Target, an X8 domain-containing protein: MAKSTGSLVFLSIFTLLLSCNLGGHLKFANGMLDQESWCVAKPSTIDVALNDNIQYGCIALGDCKMIQPGGSCFYPNTLLNHASVVMNQYYAANGRNTWNCFFSGSGLFVVSDPSYANCTYA

Starting nanobody binder, numbered sequentially along its chain: EVQLVESGGGVVQPGGSLRLSCAASGFKYRPPFMYWYRQAAGIERELIARIIGVGDTYYVDSVKGRFTISRDNSENTMYLQMNSLRAEDTGLYYCAAAQYNFETGEITKYWGQGTLVTVSS

Backbone model:
Amino acid sequence: MAKSTGSLVFLSIFTLLLSCNLGGHLKFANGMLDQESWCVAKPSTIDVALNDNIQYGCIALGDCKMIQPGGSCFYPNTLLNHASVVMNQYYAANGRNTWNCFFSGSGLFVVSDPSYANCTYA
Amino acid sequence: EVQLVESGGGVVQPGGSLRLSCAASGFKYRPPFMYWYRQAAGIERELIARIIGVGDTYYVDSVKGRFTISRDNSENTMYLQMNSLRAEDTGLYYCAAAQYNFETGEITKYWGQGTLVTVSS
């Protein structure tokens, strides 16, 4: 049975502090909504890897205005935040498959919506 | 100054092999996407192979199984091993790389000058 349908989201803090909610996605028959999942960077990811993930994701997506100055996800202005937003955008755009969150082992699969303030994760 | 410099082109007989190299320099960050394009006389430049990082590869059908794209561990040099060459493989071979500018948000594609491959009897 799915949990965490929007109402259990730890917005800003969850994006900055990775936590394991055990609400995991469960696929249901007959039109029941699948539990959403997101892809963020592991907090231990070094800057070189975060830069690589941003480069890869933004080139693959063709646009990363959300992490630019004036974008809804620009703040906090950290590589960890920017990479997480981009990695998730890539993950969502490519079907939310587990391999789309790999990013050379730096991807962390989360089941609570990491959106915060004006920054809405796809 | 970003530069992509191809080398290894030349004249070979059908069935022969060539190895092209693309030396990349001047990138602030290593480009994650690198490409080989081919342009035969009178047609548009076509993508023939792409590599992401050092191992995620794509090939168009006409070269699949004959050409191998690779990239060294430093990711500063990309290669195209071309085996079982055919007359239709004749053309200018271009190296390309894409980079995202973290400050402006622009994605720029950089091109080499091309290296000529001629497959003839």

All structures and binding changes described here are computed predictions, not experimental observations.

## Step 1: positions 30 and 52

The predicted binding change for swapping binder Arg30 to Ser and Ile52 to Leu is essentially none. Arg30 only grazes target Asp52, whereas Ser30 rests against target Asn51 and hydrogen-bonds to it. Leu52, however, gives up the packing of Ile52 against target Tyr56. These and neighboring gains and losses may cancel. The starting sequence remains the working design.

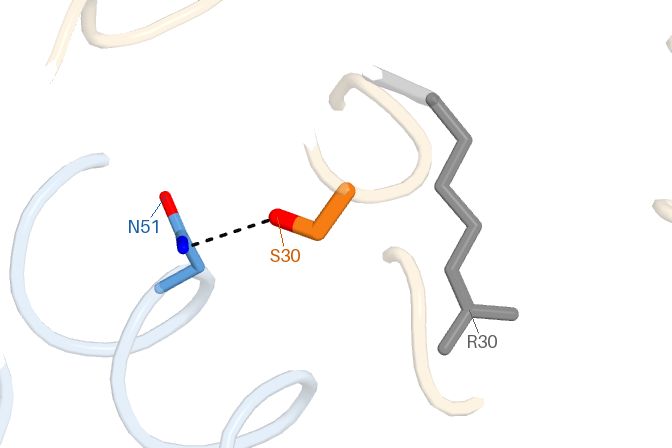
Arg30 to Ser near target Asn51, with the old binder laid onto the new pose, the old side chain gray, the new one orange and target residues blue. Here and below, any dashes link polar atoms that lie close in one sampled model; the text counts only contacts that most of the models share.

## Step 2: position 102

With Phe102 to Ile in place, the binder is predicted to outperform the working design. In CDR3, Phe102 lies against target Asn51, Ile54 and Gln55 and makes a backbone hydrogen bond to target Gln68. Ile102 retains only the contact with target Ile54, so the contacts do not explain the gain. The swap is carried forward.

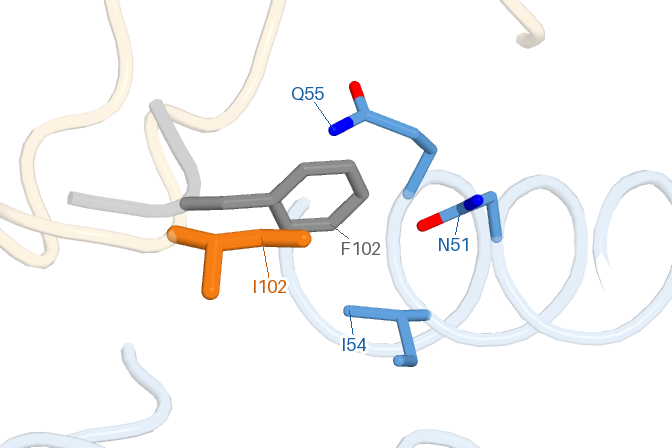
Phe102 to Ile, with target Asn51, Ile54 and Gln55.

## Step 3: position 33

Were the binder to take on Phe33 to Lys, the expected result would be a loss of binding. Phe33, in CDR1, covers target Tyr56, Ile59 and Ala60, while the lysine variant cannot be placed reliably on the target. A charged side chain is probably a poor partner for this largely nonpolar patch. Phe33 stays.

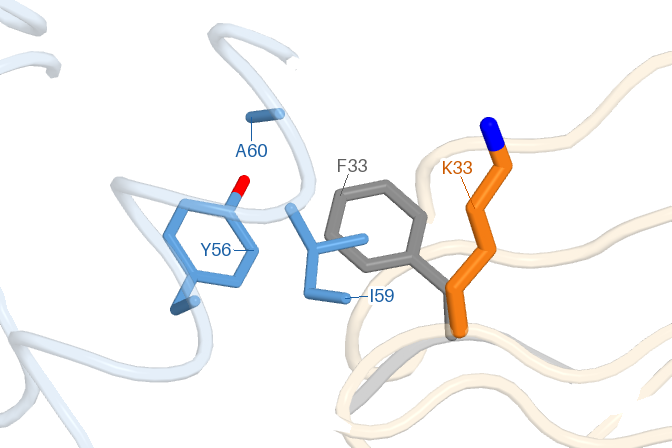
Phe33 to Lys, with target Tyr56, Ile59 and Ala60.

## Step 4: position 33

Phe33 to Trp leaves the binder's modelled hold on the target about as it was. Tryptophan covers the same target residues, Tyr56, Ile59 and Ala60, and adds a hydrogen bond to the backbone of target Tyr56. The patch appears to accept a larger ring without rewarding it, and the swap is not kept.

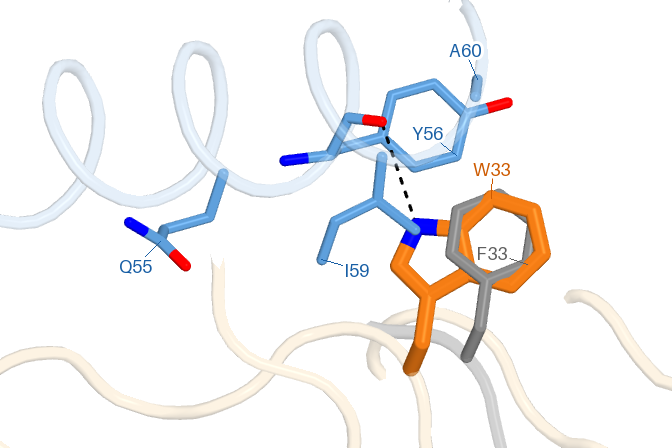
Phe33 to Trp, with target Gln55, Tyr56, Ile59 and Ala60.

## Step 5: positions 29 and 100

The binder is changed by Tyr29 to Val and Tyr100 to Gln. What follows for predicted binding is severe impairment. Tyr29, in CDR1, leans on target Asn51 and Gln55. Tyr100, in CDR3, sits among target Ile54, Cys58, Ile59 and Cys64, with a backbone hydrogen bond to target Gln55. The variant has no dependable pose. Lost aromatic packing is a likely cause, though the two effects cannot be separated here. Both tyrosines stay.

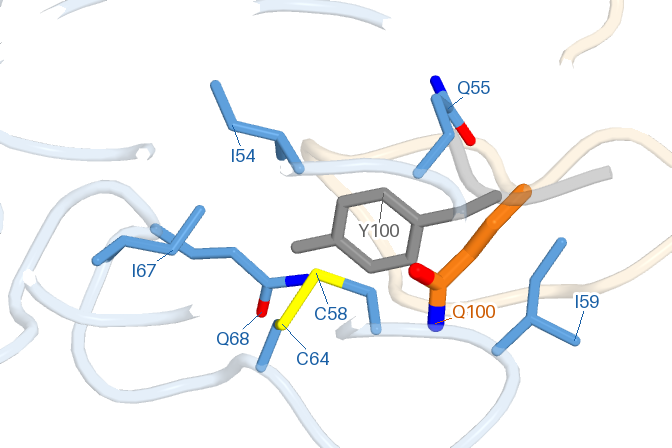
Tyr100 to Gln, with target residues including Ile54, Cys58, Ile59 and Cys64.

## Step 6: position 52

For binder Ile52 to Gln, the computed change in binding is negligible. This CDR2 residue still meets target Tyr56 and now hydrogen-bonds to it, but binder Phe33 loses target Ala60 and binder Ile102 loses target Ile54. The new bond may merely offset the lost packing. The working design is unchanged.

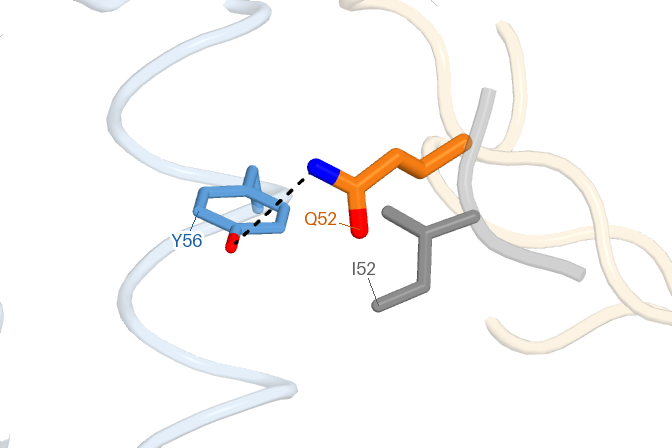
Ile52 to Gln beside target Tyr56.

## Step 7: positions 32 and 52

With Pro32 to Asn and Ile52 to Met in place, the binder is predicted to underperform the working design. Pro32, in CDR1, fits against target Gln55, Tyr56 and Ile59, and Ile52 touches target Tyr56. No trustworthy pose emerges for the variant. Losing proline's rigid, nonpolar ring may be costly, but the methionine could also contribute. Neither swap is kept.

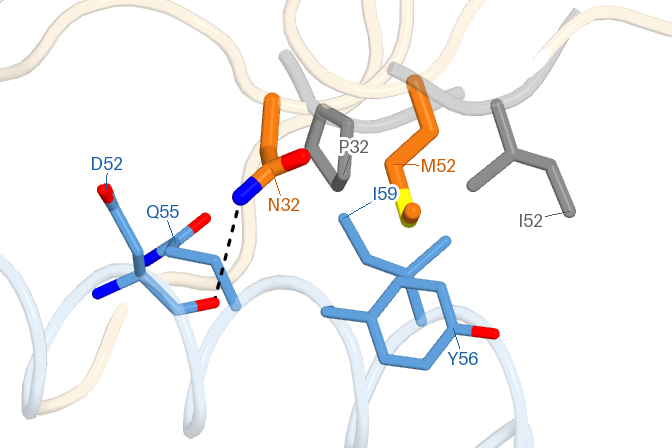
Pro32 to Asn and Ile52 to Met, with target Asp52, Gln55, Tyr56 and Ile59.

## Step 8: position 100

Were the binder to adopt Tyr100 to Asn, the predicted result would be a large loss of binding. The variant's placement is uncertain, but this lone swap isolates the importance of position 100. Asparagine is presumably too short and polar to replace a ring lying against target Ile54, Cys58, Ile59 and Cys64, a reading that also fits glutamine in step 5. Tyr100 is retained.

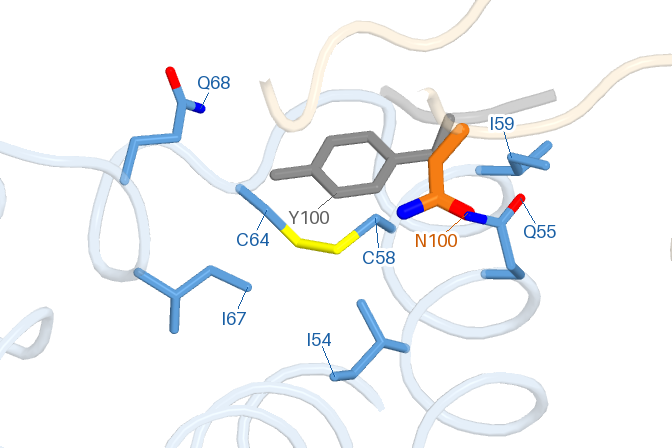
Tyr100 to Asn, with the variant laid onto the earlier design's pose near target Ile54, Cys58, Ile59 and Cys64.

## Step 9: position 33

Phe33 to Ile leaves the binder's predicted hold tighter than that of the working design. Ile33 keeps target Tyr56 and Ile59 but not Ala60. Binder Tyr29 and Arg30 now reach target Val48, and binder Tyr100 hydrogen-bonds to target Gln68, while binder Pro32 and Ala98 lose some packing. The smaller hydrophobic side chain may let the loops settle differently. The swap is carried forward.

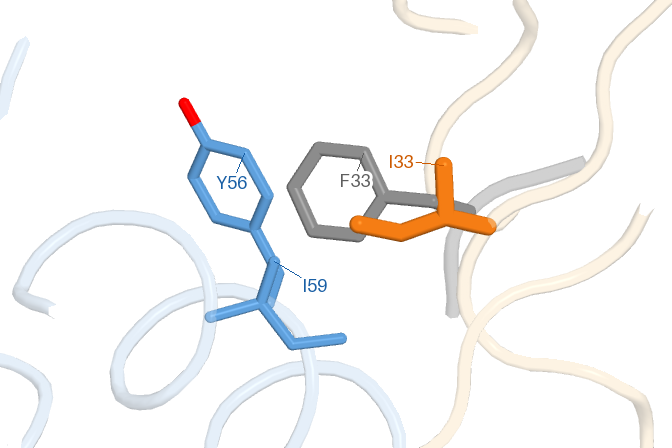
Phe33 to Ile near target Tyr56 and Ile59, with the old binder laid onto the new pose.

## Step 10: positions 54 and 102

The binder receives Val54 to Asn and Ile102 to Leu, and what follows is enhanced binding in the model. In CDR2, Val54 scarcely reaches target Ser104, whereas Asn54 lies against target Phe103 and Ser104, with a backbone hydrogen bond to the latter. Leu102 repeats the current contacts of Ile102: packing with target Ile54 and a backbone hydrogen bond to target Gln68. A polar residue may suit the serine-bearing target loop, but neither swap is tested alone. Both are kept.

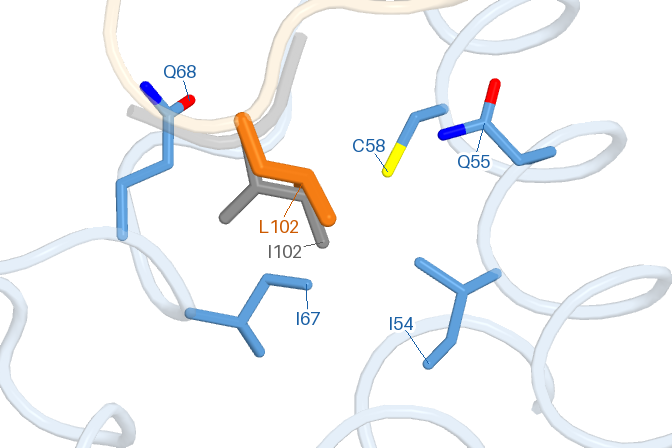
Ile102 to Leu, with target residues including Ile54, Ile67 and Gln68.

## Step 11: positions 55 and 107

The predicted binding change for binder Gly55 to Ser with Ile107 to Val is a decrease. Gly55, in CDR2, makes a backbone hydrogen bond to target Ser104, while Ser55 has no lasting contact. In CDR3, Val107 still meets target Ile59, as Ile107 does. The bond may need a backbone shape that glycine adopts easily, or the shorter valine may pack less fully. Both swaps are dropped.

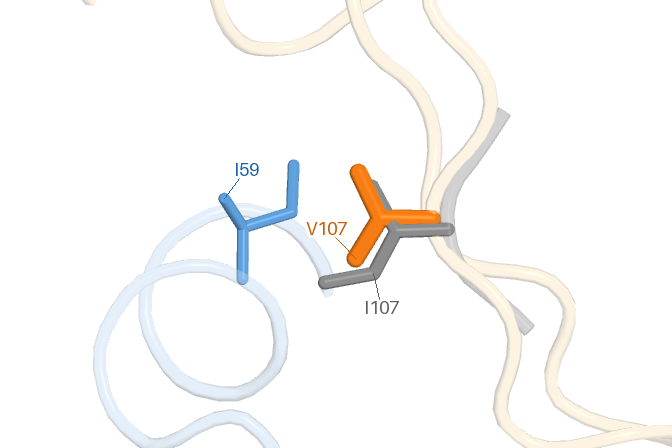
Ile107 to Val beside target Ile59.

## Step 12: positions 33 and 98

With Ile33 to Phe and Ala98 to Pro in place, the binder is expected to outperform the working design. In CDR3, Pro98 presses on target Ile59, which alanine only brushes, and Phe33 regains target Ala60. The pose shifts, returning binder Pro32 to target Tyr56 and Ile59 and drawing CDR1 off target Val48. Given step 9, the preferred residue at position 33 seems to depend on its surroundings. Both swaps are carried forward.

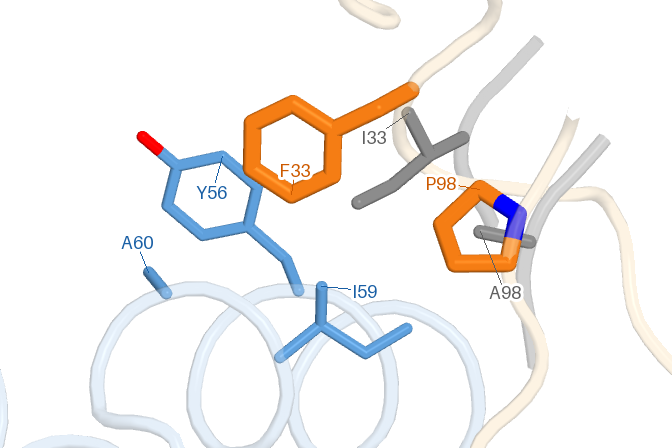
Ile33 to Phe and Ala98 to Pro, with target Tyr56, Ile59 and Ala60.

## Step 13: positions 99 and 105

Were the binder to take on Gln99 to His and Gly105 to Asp, both in CDR3, computed binding would fall sharply. His99 loses the hydrogen bond from Gln99 to target Gln55. Asp105 gives up glycine's backbone hydrogen bond to target Gln68, gaining a salt bridge with target Lys65 and a hydrogen bond to the backbone of target Cys64. It also sits close to the like charge of target Asp63. Repulsion and the lost bonds may outweigh the additions. Neither swap is kept.

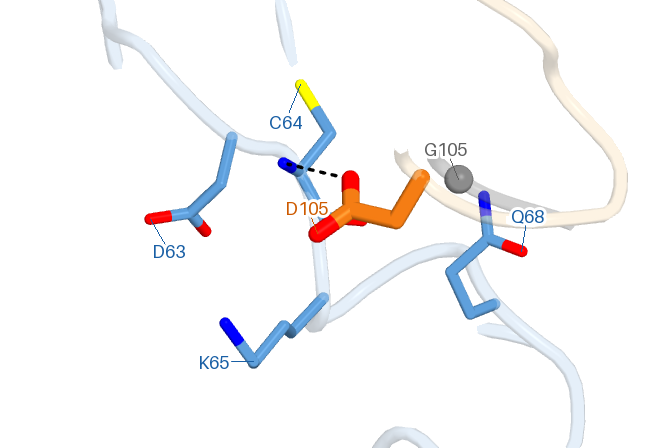
Gly105 to Asp, with target Asp63, Cys64, Lys65 and Gln68.

## Step 14: positions 104 and 107

Thr104 to Val and Ile107 to Tyr leave the binder's modelled hold looser. Position 104, in CDR3, only skims target Gln68 with either residue. Tyr107 keeps target Ile59 but loses target Gly62, and binder Gln99 no longer bonds to target Gln55. The bulky ring may fit poorly where isoleucine sits, although its effect is not isolated. The working design stands.

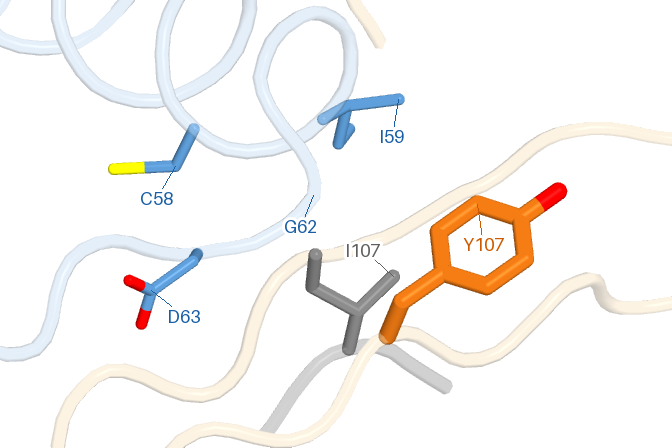
Ile107 to Tyr, with target Cys58, Ile59, Gly62 and Asp63.

## Step 15: positions 52 and 100

The binder is changed by Ile52 to Thr and Tyr100 to Phe. What follows is a predicted enhancement of binding. Ile52 is by now marginal to target Tyr56, and Thr52 makes no persistent contact. Phe100 loses tyrosine's hydrogen bond to target Gln68 but preserves the ring packing and the backbone bond to target Gln55. Binder Leu102 moves from target Ile54 to target Ile67 and Gln68. The hydroxyl thus appears dispensable, though either swap could supply the gain. Both are kept.

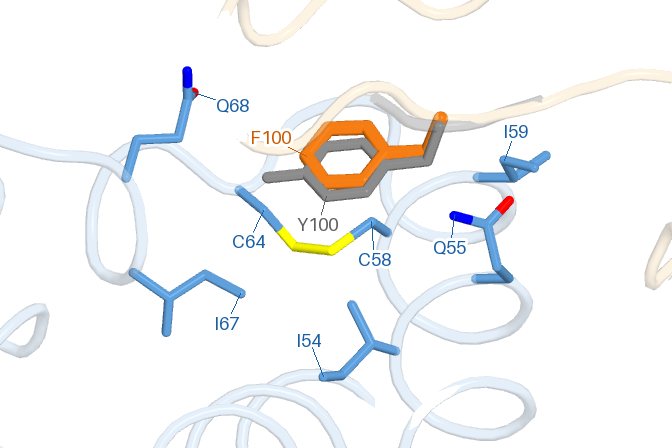
Tyr100 to Phe, with target residues including Ile54, Cys58, Cys64 and Gln68.

## Step 16: positions 32 and 33

For binder Pro32 to Asn with Phe33 to Val, the computed binding change is a large decrease. Asn32 holds on to target Tyr56 but loses target Gln55 and Ile59. Val33 hardly reaches target Tyr56 and also loses target Ile59. Together the swaps probably strip too much nonpolar cover from the target helix, and both are discarded.

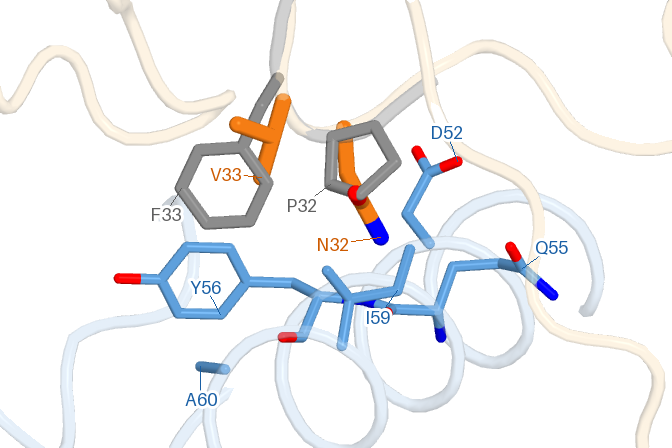
Pro32 to Asn and Phe33 to Val, with target residues including Gln55, Tyr56 and Ile59.

## Step 17: positions 32 and 54

With Pro32 to Asn and Asn54 to Asp in place, the binder is predicted to fall far short of the working design. Asn32 hydrogen-bonds to the backbone of target Asp52 but again loses target Gln55 and Ile59. Asp54 forfeits the hydrogen bond to target Ser104, and binder Phe100 slips off target Ile59. Every variant with Asn32 fares worse, which suggests that the proline matters, although it is never changed alone. Neither swap is kept.

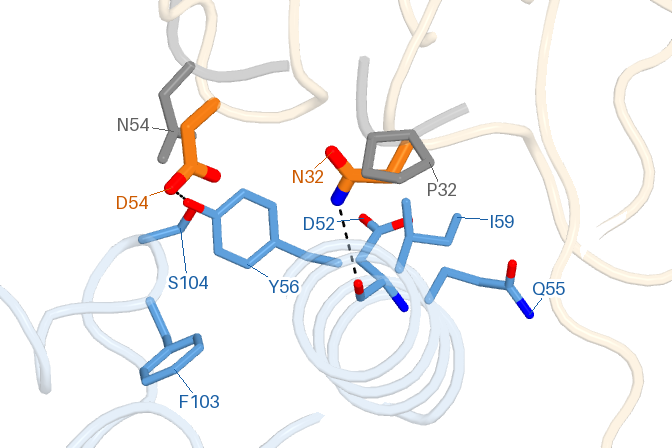
Pro32 to Asn and Asn54 to Asp, with target residues including Asp52, Tyr56, Ile59 and Ser104.

## Step 18: positions 100 and 107

Were the binder to adopt Phe100 to Tyr and Ile107 to Thr, the expected result would be weaker binding. Tyr100 hydrogen-bonds to target Gln68 and the backbone of target Cys64 but leaves target Ile54, while binder Leu102 loses target Ile67 and Gln68. Thr107 loses target Gly62 and only grazes target Ile59. The added polar bonds apparently fail to repay the lost packing. Both swaps are dropped.

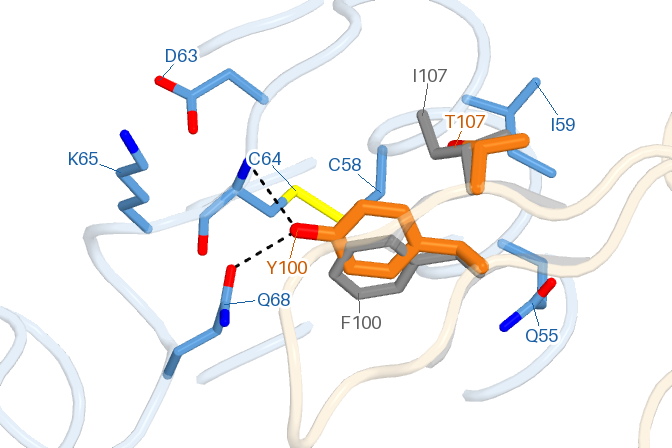
Phe100 to Tyr and Ile107 to Thr, with target residues including Ile59, Cys64 and Gln68.

## The final design and what the predictions favor

The best design overall comes from step 15: EVQLVESGGGVVQPGGSLRLSCAASGFKYRPPFMYWYRQAAGIERELIARITGNGDTYYVDSVKGRFTISRDNSENTMYLQMNSLRAEDTGLYYCAAPQFNLETGEITKYWGQGTLVTVSS

It carries Ile52 to Thr, Val54 to Asn, Ala98 to Pro, Tyr100 to Phe and Phe102 to Leu. It is predicted to bind far better than the starting nanobody, with a confidently modelled interface.

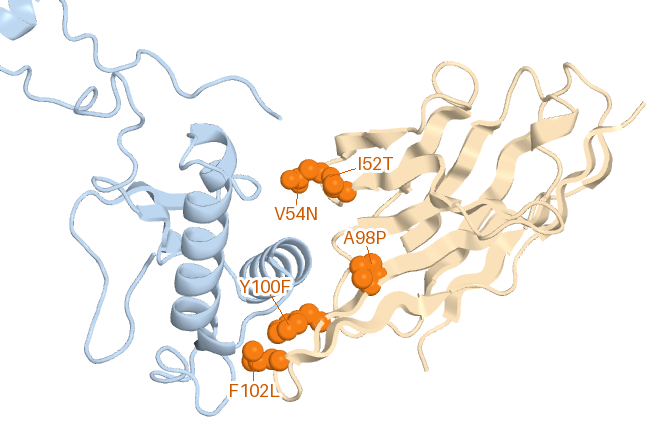
The final complex, with the target pale blue, the binder pale orange and side chains that differ from the start as orange spheres.

The predictions favor nonpolar cover of the target helix from Ile54 to Ile59. The clearest preference is an aromatic ring at binder position 100, against target Ile54, Cys58, Ile59 and Cys64. Around target Ile59, the favored binder has prolines at 32 and 98, isoleucine at 107, and a sizeable hydrophobic residue at 33, phenylalanine or isoleucine depending on context. Leucine or isoleucine suits binder position 102.

At the rim, the favored design rests Tyr29 on target Asn51 and Gln55, pairs Arg30 in a salt bridge with target Asp52, and hydrogen-bonds Asn54 to target Ser104. It keeps glycines at binder positions 55 and 105, while binder position 52 tolerates several side chains.

The predictions disfavor lysine at binder position 33 and smaller polar residues at 100. On the less certain evidence of paired swaps, they also disfavor asparagine at binder position 32, a smaller or bulkier residue at 107, and an acidic side chain near target Asp63. Extra hydrogen bonds that come at the expense of packing generally bring no predicted benefit.